The binder covers a mostly helical surface of a MarR family transcriptional regulator from Tetrasphaera. Part of that surface is oily, lined with leucine, valine and phenylalanine. The rest is more polar, with threonines offering hydrogen bonds and arginines supplying positive charge.

Target sequence: MQRLADDLVDALLAASRALVGVSSASLAEVADSLTLTQFRTLVLLAEDPDCTLGHLAKRLGVNASTAQRQVDRLVSLRLVHRREAADDRRQVSLRLTAPAERLVERVLTSRRTAIATIVGRMPTAHQQLLIEALSDFATAAGEHRQVAAAAPGW

Starting binder sequence: MSSSDLEEIREFLNRAFEVMVDIEEMEEDGSASEEEIEELLSELGGISLEELKIILYLYAFDSGFLSQ

The predicted pose of the binder on its target:
């Protein structure tokens, strides 16, 4: 009983390390172009095209000056376009350049492909069991997520 | 996990992200020293730079669960 639970926790921790490794390796493919925080900034901008600098700062969880410096650097790298918001010339609207979109897509695709390769090395019978077990685990964890969001559907 | 637990995790991740931005900027401008980096990491309870990177590799791909 307790030995099985410890083995399960150890297996989950090993899987989490593998996912960190895959994520790290995928980012390494663009490391000469981007830092880790720059990549995260581009991901958020891809999710919310034309967001303002203030909205970006909120989503990154950083103060306005830090968001400004991040954006300034990304503009200098030609990864972000900055333009005045249509409804307020004092607010800056931000969107990715085509090269930045390709960098984000490349990293996200590389990560997904690496995970698919790992899963593909597993016995087929174990793949289905893993889907069910991970789905159950995510559901158990997601009950807290929905409460924390103060609304369903987080 | 309670809603206050998730809020604490978000606050930590926000602070960790800001610390990492500061470290990356110091490395880019050539001003980084081991002592200055350790001082910034102390704001996060003294985790290592490697631990900070590990945490943020997972966060960088988060599609909205932890970011708002």
């Amino acid at each position: 009983m307790q030995r099985l639970a410890d083995d399960l926790v150890d297996a989950l921790l090993a899987a989490s390390r593998a996912l960190v490794g895959v994520s790290s390796a995928s980012l390494a493919e663009v490391a000469d172009s981007l830092t880790l925080t720059q990549f995260r900034t581009l991901v958020l901008l891809a999710e919310d095209p034309d967001c303002t600098l203030g909205h970006l700062a909120k989503r990154l969880g950083v103060n306005a000056s830090t968001a400004q410096r991040q954006v300034d650097r990304l503009v200098s790298l030609r990864l972000v376009h900055r333009r005045e918001a249509a409804d307020d010339r004092r607010q800056v609207s931000l969107r990715l350049t085509a090269p930045a979109e390709r960098l984000v897509e490349r990293v996200l695709t590389s990560r997904r492909t690496a995970i698919a390769t790992i899963v593909g090395r597993m016995p087929t019978a174990h793949q289905q069991l893993l889907i069910e077990a991970l789905s159950d685990f995510a559901t158990a964890a997601g009950e807290h997520r929905q409460v924390a969001a103060a609304a369903p559907g987080w | 996990m309670s809603s206050s637990d998730l809020e604490e995790i978000r606050e930590f991740l926000n602070r960790a992200f800001e610390v990492m931005v500061d470290i990356e900027e110091m490395e880019e401008d050539g001003s980084a020293s081991e002592e200055e980096i350790e001082e910034l990491l102390s704001e996060l309870g003294g985790i290592s730079l490697e631990e900070l990177k590990i945490i943020l590799y997972l966060y960088a791909f988060d599609s909205g669960f932890l970011s708002q």

In the starting 68-residue minibinder, helix 1 lay across the target's Thr37, Val62, Thr66 and Arg69, while helix 3 and the following loop covered its Val20, Leu27, Leu36 and Arg40. All structures and effects on binding described here were computed, not measured in an experiment. Each mutant was built from, and compared with, the best design so far.

## Mutant 1: Asn14 and Leu66

Binder asparagine 14, which rested on the target's Gly61, was changed to leucine, and leucine 66, which had no steady target contact, to aspartate. Predicted affinity decreased. Leu14 still touched Gly61, but contacts elsewhere disappeared, including a salt bridge from binder Asp62 to target Arg40.

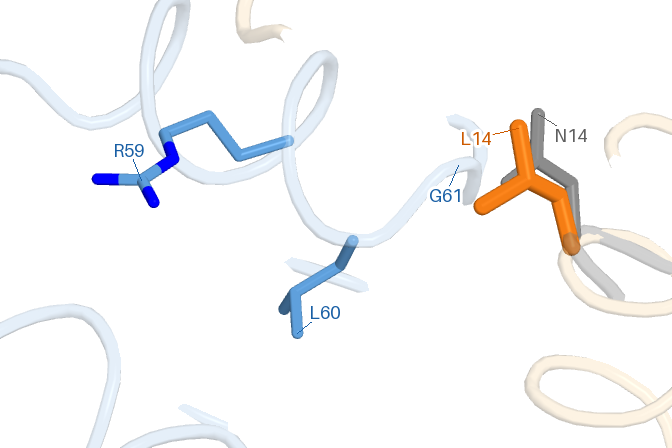
Asparagine 14 to leucine near target Arg59, Leu60 and Gly61, with the old side chain gray, the new one orange and target residues blue. Only one of the repeated predictions is pictured each time, with dashes for its possible hydrogen bonds; the text counts only contacts that most of the models share.

## Mutant 2: Glu24 and Glu28

This mutant changed glutamate 24 to asparagine and glutamate 28 to isoleucine. Glu24 had hydrogen-bonded to the target's Thr35 and Thr37 and to the backbone of Leu36 and Thr37; Glu28 had paired with target Arg73. Predicted affinity decreased sharply. Asn24 kept the threonine bonds but lost the backbone ones, and Ile28 could not form a salt bridge. Either loss may have mattered.

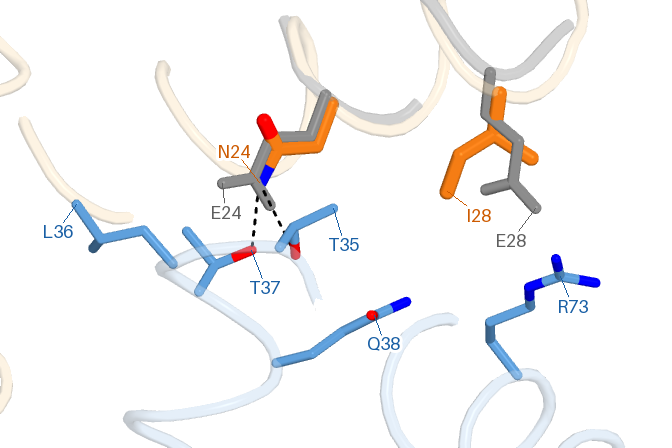
Glutamate 24 to asparagine and glutamate 28 to isoleucine, with target Thr35, Thr37 and Arg73.

## Mutant 3: Asn14 and Ser67

Asparagine 14, against target Gly61, and serine 67, hydrogen-bonded to target Arg40, both went to aspartate. Predicted affinity held about level. Asp67 formed a salt bridge with target Arg59 while binder Asp62 lost its own with Arg40, perhaps an even trade. Neither mutation was kept.

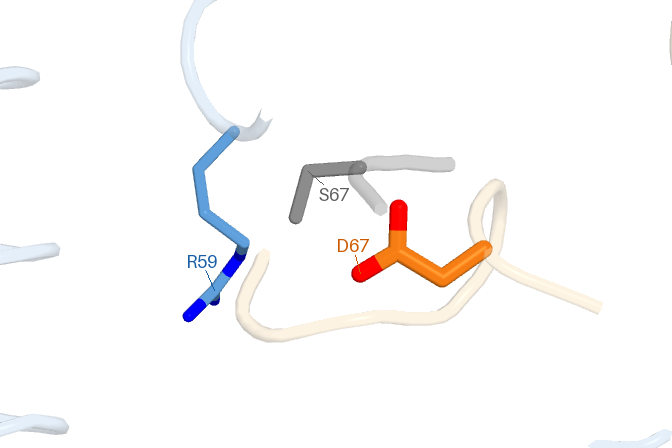
Serine 67 to aspartate beside target Arg59, with the old binder laid onto the new pose.

## Mutant 4: Glu24 and Gln68

Glutamate 24, bonded to the target's Thr35 to Thr37 stretch, became arginine, and glutamine 68, which grazed target Lys58 and Trp154, became glutamate. A large decrease in predicted affinity followed, and the binder could not be placed reliably. A long, positive side chain probably suits this cluster of hydrogen-bond donors poorly.

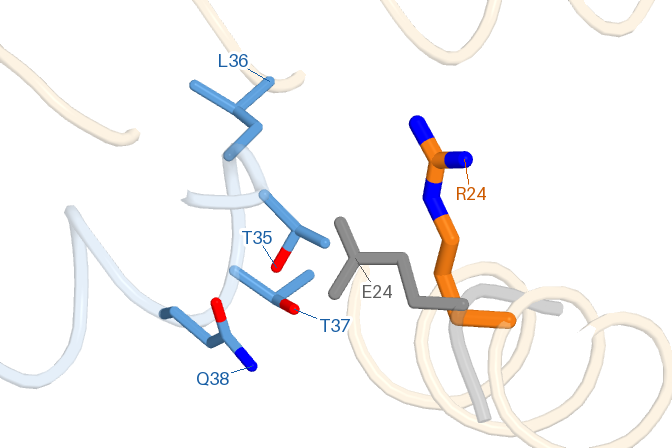
Glutamate 24 to arginine, with target Thr35, Leu36, Thr37 and Gln38.

## Mutant 5: Ser3 and Glu24

The mutations were serine 3 to isoleucine, at a position with no lasting target contact, and glutamate 24 to aspartate, facing target Thr35 and Thr37. Predicted affinity decreased. Asp24 bonded to both threonines but not to the target backbone, suggesting that negative charge is not enough without glutamate's reach.

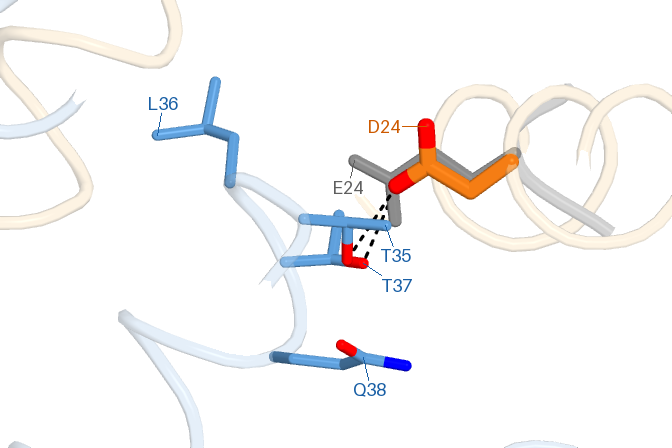
Glutamate 24 to aspartate, with target Thr35, Leu36, Thr37 and Gln38.

## Mutant 6: Leu6 and Glu18

Leucine 6, without a steady target partner, went to glutamate, and glutamate 18 to histidine. Glu18 had leaned on target Val62 and Thr66 and hydrogen-bonded to Asn63 and Thr66. The pair decreased predicted affinity. His18 lost the Asn63 bond, and binder Asp22 lost its salt bridge to target Arg69, losses that new packing from helix 3 apparently did not repay.

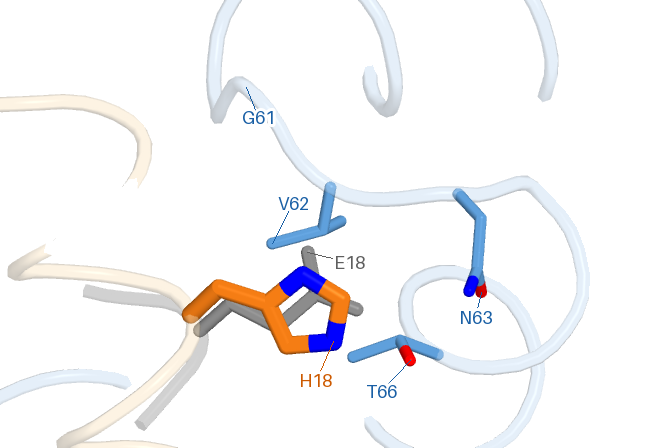
Glutamate 18 to histidine, with target Val62, Asn63 and Thr66.

## Mutant 7: Met20 and Ser63

Methionine 20, lying against target Thr37, was changed to glutamate, and serine 63, just touching target Glu47, to isoleucine. Predicted affinity decreased. Glu20 still met Thr37 and Ile63 made only glancing contact, but binder Asp62 lost both its backbone hydrogen bond and its salt bridge to target Arg40, a plausible source of the cost.

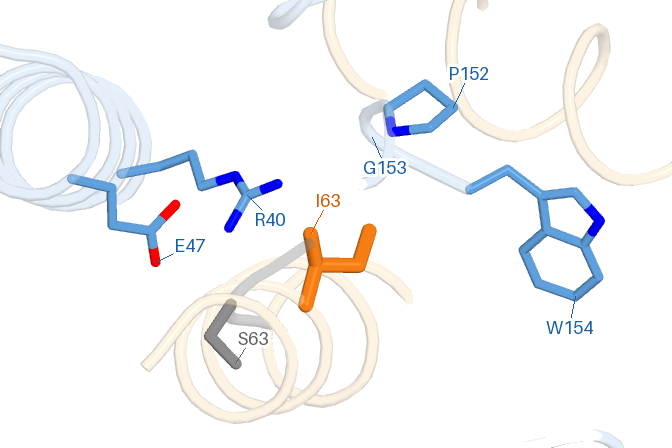
Serine 63 to isoleucine, with target Arg40, Glu47 and Trp154.

## Mutant 8: Glu24 and Phe61

Glutamate 24, at the target's threonine pair, became lysine, and phenylalanine 61 became histidine. Phe61 had sat in a pocket formed by target Ser23, Leu27, Phe39, Val107, Leu108 and Arg111. Predicted affinity decreased steeply, and no trustworthy pose emerged. The charge reversal, the more polar ring or both could be responsible.

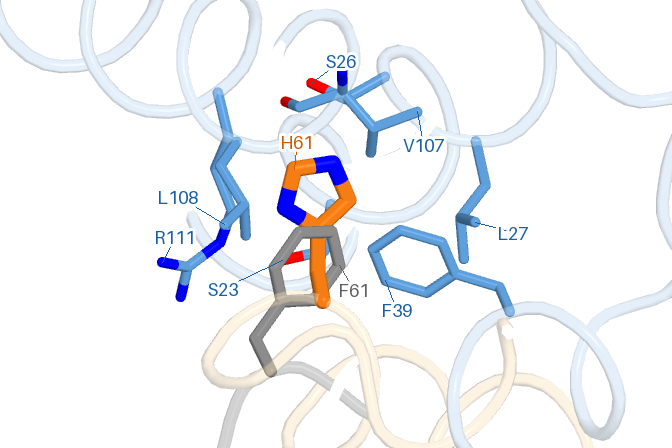
Phenylalanine 61 to histidine among target Leu27, Phe39, Val107 and Leu108, with the mutant laid onto the earlier pose.

## Mutant 9: Phe17 and Tyr59

This mutant changed phenylalanine 17 to methionine and tyrosine 59 to isoleucine. Phe17 had pressed against target Thr37, Arg40, Leu60 and Val62, and Tyr59's backbone had hydrogen-bonded to Arg40. Predicted affinity increased, and both mutations were carried forward.

Met17 kept the same neighbors except Arg40, and Ile59 preserved the backbone bond. Binder Ser63 gained a hydrogen bond to target Glu47, though Asp62's salt bridge was lost. Flexible methionine may fit here more easily than a rigid ring, but its effect cannot be separated from that of Ile59.

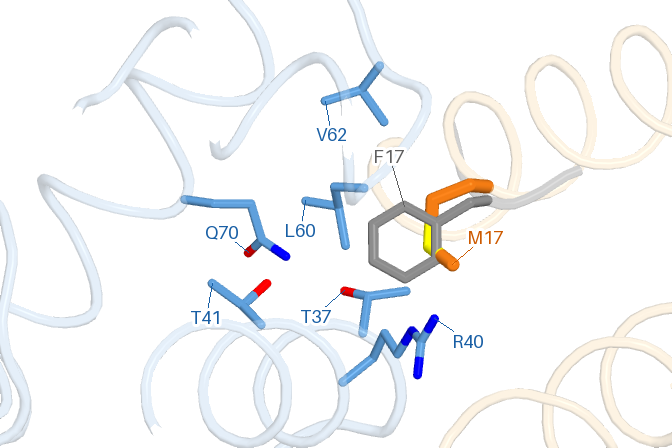
Phenylalanine 17 to methionine, with target Thr37, Arg40, Leu60 and Val62.

## Mutant 10: Lys53 and Asp62

Lysine 53, which brushed target Leu36, went to glutamate, and aspartate 62, whose backbone bonded to target Arg40, went to alanine. The result was a decrease in predicted affinity. Ala62 no longer made that bond, hinting that the aspartate side chain had helped hold the loop in position.

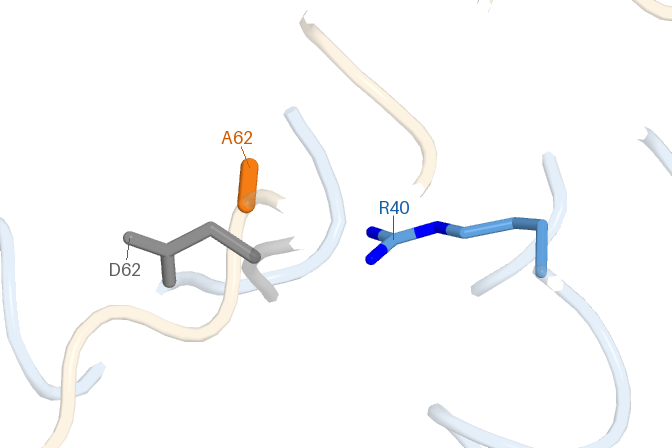
Aspartate 62 to alanine beside target Arg40.

## Mutant 11: Glu28 and Ser67

Glutamate 28, paired with target Arg73, was shortened to aspartate, and serine 67, by now without a steady contact, to alanine. Predicted affinity was essentially unchanged, and neither was kept. Asp28 still made the salt bridge, presumably because the flexible arginine could accommodate a shorter partner.

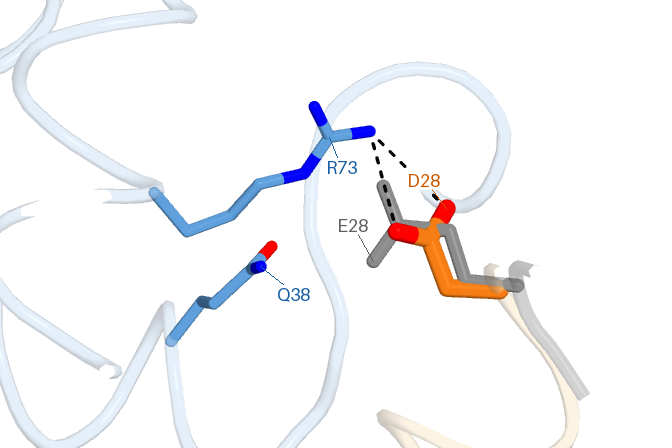
Glutamate 28 to aspartate, with target Gln38 and Arg73.

## Mutant 12: Met17 and Ala60

Methionine 17, nestled against target Thr37, Leu60 and Val62, became glutamate. Alanine 60, in faint contact with target Leu36, Phe39, Arg40 and Val43, became serine. Predicted affinity decreased greatly. Both new residues made polar contacts with Arg40, but Glu17 left Thr37 and Leu60, and binder Asp62 lost its backbone bond. Polar groups probably could not make up for the lost hydrophobic packing.

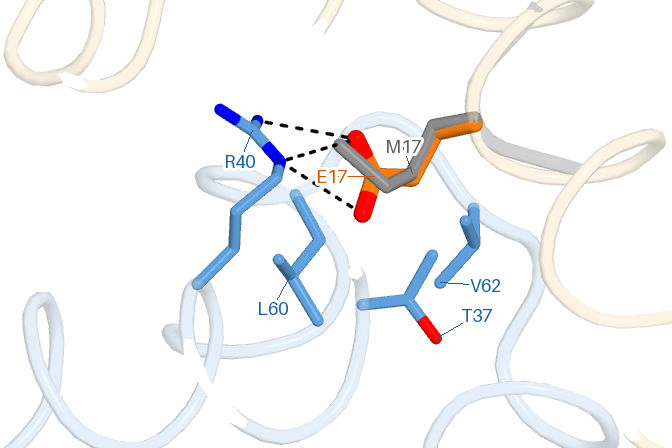
Methionine 17 to glutamate, with target Thr37, Arg40, Leu60 and Val62.

## Mutant 13: Glu24 and Glu28

The mutations were glutamate 24 to proline, at the target's threonine pair, and glutamate 28 to arginine, opposite target Arg73. There was a large decrease in predicted affinity, and the binder's placement became uncertain. Proline lacks glutamate's hydrogen-bonding group and may also have distorted helix 1.

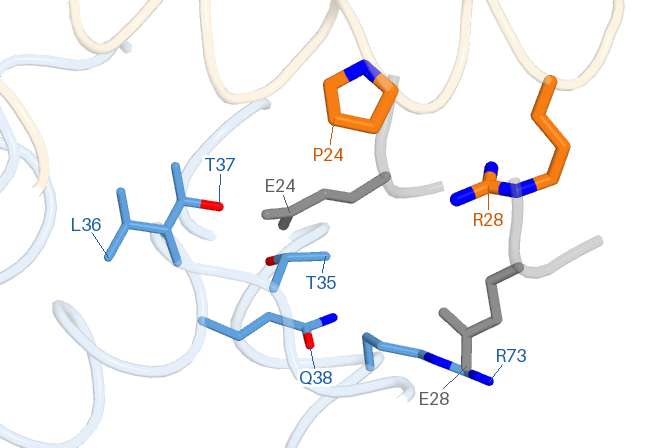
Glutamate 24 to proline and glutamate 28 to arginine, with target Thr35, Thr37 and Arg73.

## Mutant 14: Asn14 and Phe61

Asparagine 14, on target Gly61, was changed to histidine, and phenylalanine 61, in the pocket by target Leu27 and Phe39, to aspartate. Predicted affinity decreased and the binder shifted. His14 gained a hydrogen bond to target Asn63, and Asp61 a salt bridge to target Arg111, but vacating the oily pocket likely outweighed both.

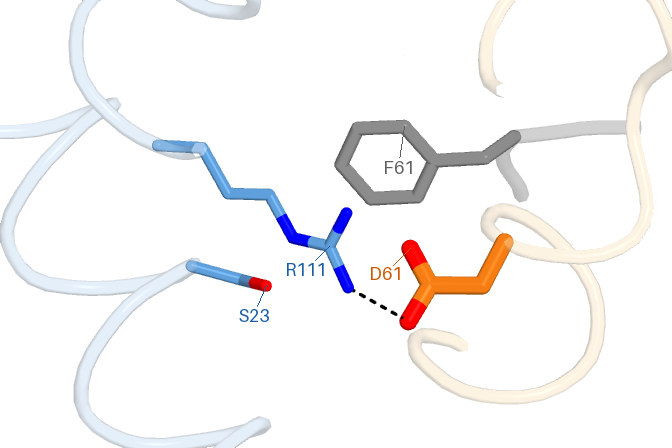
Phenylalanine 61 to aspartate near target Ser23 and Arg111, with the old binder laid onto the new pose.

## Mutant 15: Glu28 and Ser67

Glutamate 28, the partner of target Arg73, went to arginine, and serine 67, with no regular contact, to aspartate. Predicted affinity stayed about the same, and the pair was not kept. Arg28 lay against Arg73 despite their like charges, and Asp67 only skimmed target Arg59. The salt bridge at position 28 therefore seemed to contribute little.

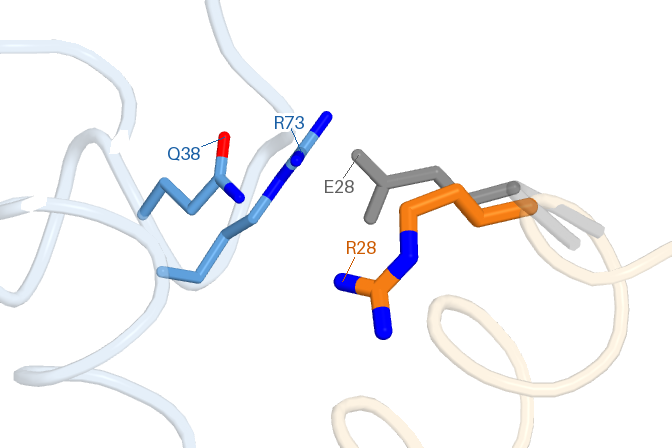
Glutamate 28 to arginine, with target Gln38 and Arg73.

## Mutant 16: Ile54 and Leu56

Isoleucine 54, against target Val20, and leucine 56, against target Leu36, were both changed to tryptophan. Predicted affinity decreased sharply. The rings kept those partners, and Trp56 also reached target Thr37 and Arg40, but the pose moved and binder Met17 came away from target Thr37 and Leu60. The extra bulk may have pried helix 1 out of place.

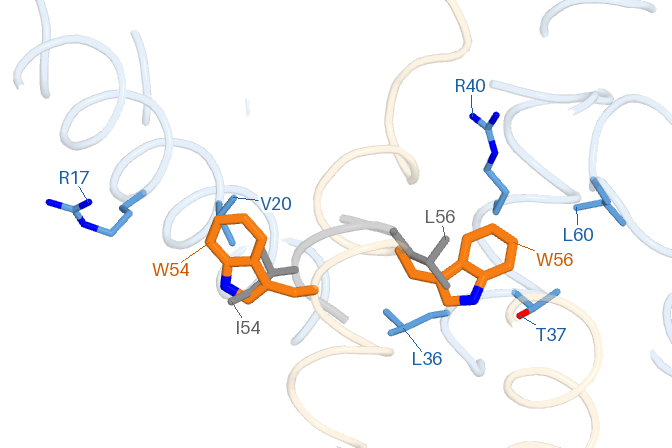
Isoleucine 54 and leucine 56 to tryptophan, with target Val20, Leu36, Thr37 and Arg40.

## Mutant 17: Leu56 and Ala60

This mutant changed leucine 56 to methionine and alanine 60 to isoleucine. Leu56 had rested on target Leu36, while Ala60 had lightly touched target Leu36, Phe39, Arg40 and Val43. Predicted affinity increased, making this the best design so far.

Met56 stayed on Leu36, joined by binder Lys53. Ile60 fitted against target Leu27, Leu36, Phe39 and Arg40, and its backbone hydrogen-bonded to Arg40. It probably filled hydrophobic space that alanine had left open, although neither mutation was tested alone.

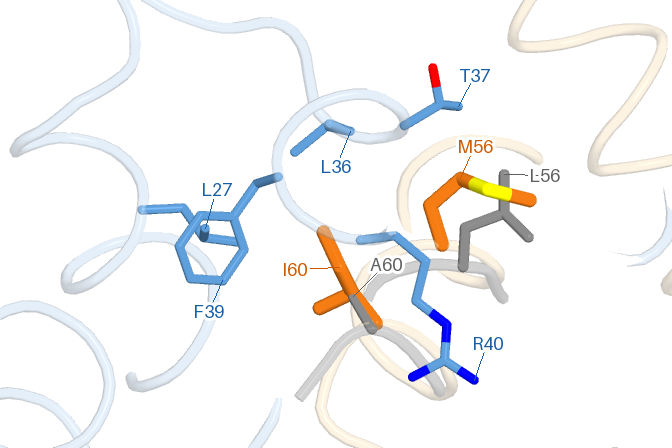
Alanine 60 to isoleucine and leucine 56 to methionine, with target Leu27, Leu36, Phe39 and Arg40.

## Mutant 18: Gly64 and Ser67

Glycine 64, which had no stable target contact, became serine, and serine 67, grazing target Arg59, became aspartate. Predicted affinity hardly moved, and neither was retained. Contacts were unchanged too, as might be expected for loop positions at the fringe of an interface.

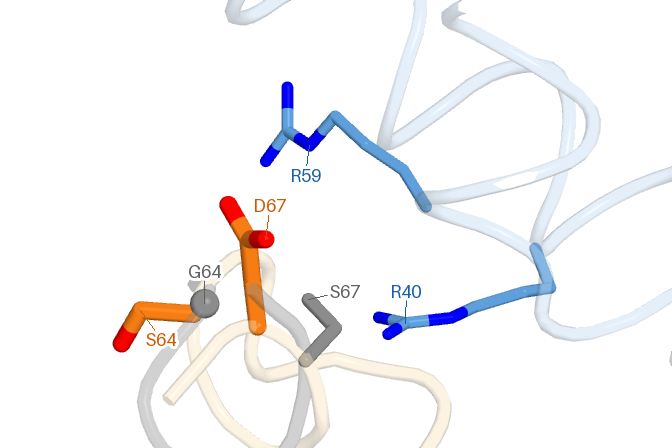
Glycine 64 to serine and serine 67 to aspartate, with target Arg40 and Arg59.

## What the predictions favor

The best design overall was mutant 17, with far higher predicted affinity than the start and a confidently modelled interface. It carried phenylalanine 17 to methionine, leucine 56 to methionine, tyrosine 59 to isoleucine and alanine 60 to isoleucine.

Final binder sequence: MSSSDLEEIREFLNRAMEVMVDIEEMEEDGSASEEEIEELLSELGGISLEELKIIMYLIIFDSGFLSQ

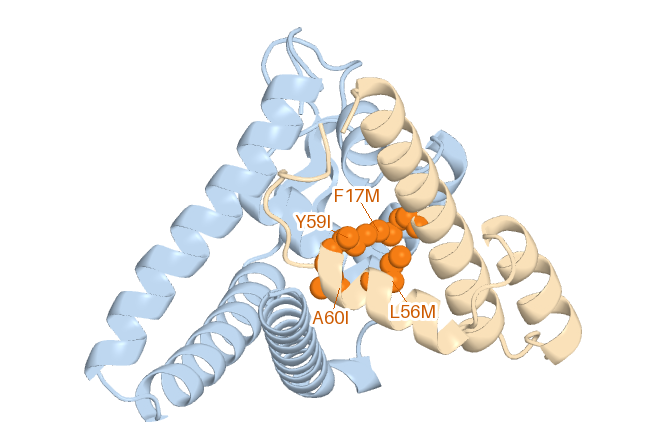
The final complex, with the target pale blue, the binder pale orange and side chains that differ from the start as orange spheres.

Because mutations came in pairs, lessons about single positions are inferences. On binder helix 1, the predictions most consistently favor glutamate at 24, long enough to reach both the target's threonines and the backbone of Leu36 and Thr37. Every mutant that replaced it lost predicted affinity. They also favor a hydrophobic residue such as methionine at 17, against target Leu60 and Val62, and glutamate at 18, bonding to target Asn63 and Thr66.

On helix 3 and the following loop, they favor nonpolar side chains sized to the patch around target Leu27, Leu36 and Phe39: methionine at 56, isoleucine at 60 and phenylalanine at 61. The backbones of binder residues 59, 60 and 62 hold target Arg40 alongside, whereas positions 28 and 67 appear tolerant. The things to avoid are charged replacements at 17 or 61, even when they add a salt bridge, paired tryptophans at 54 and 56, and loop changes that break the backbone bond from position 62 to the target's Arg40.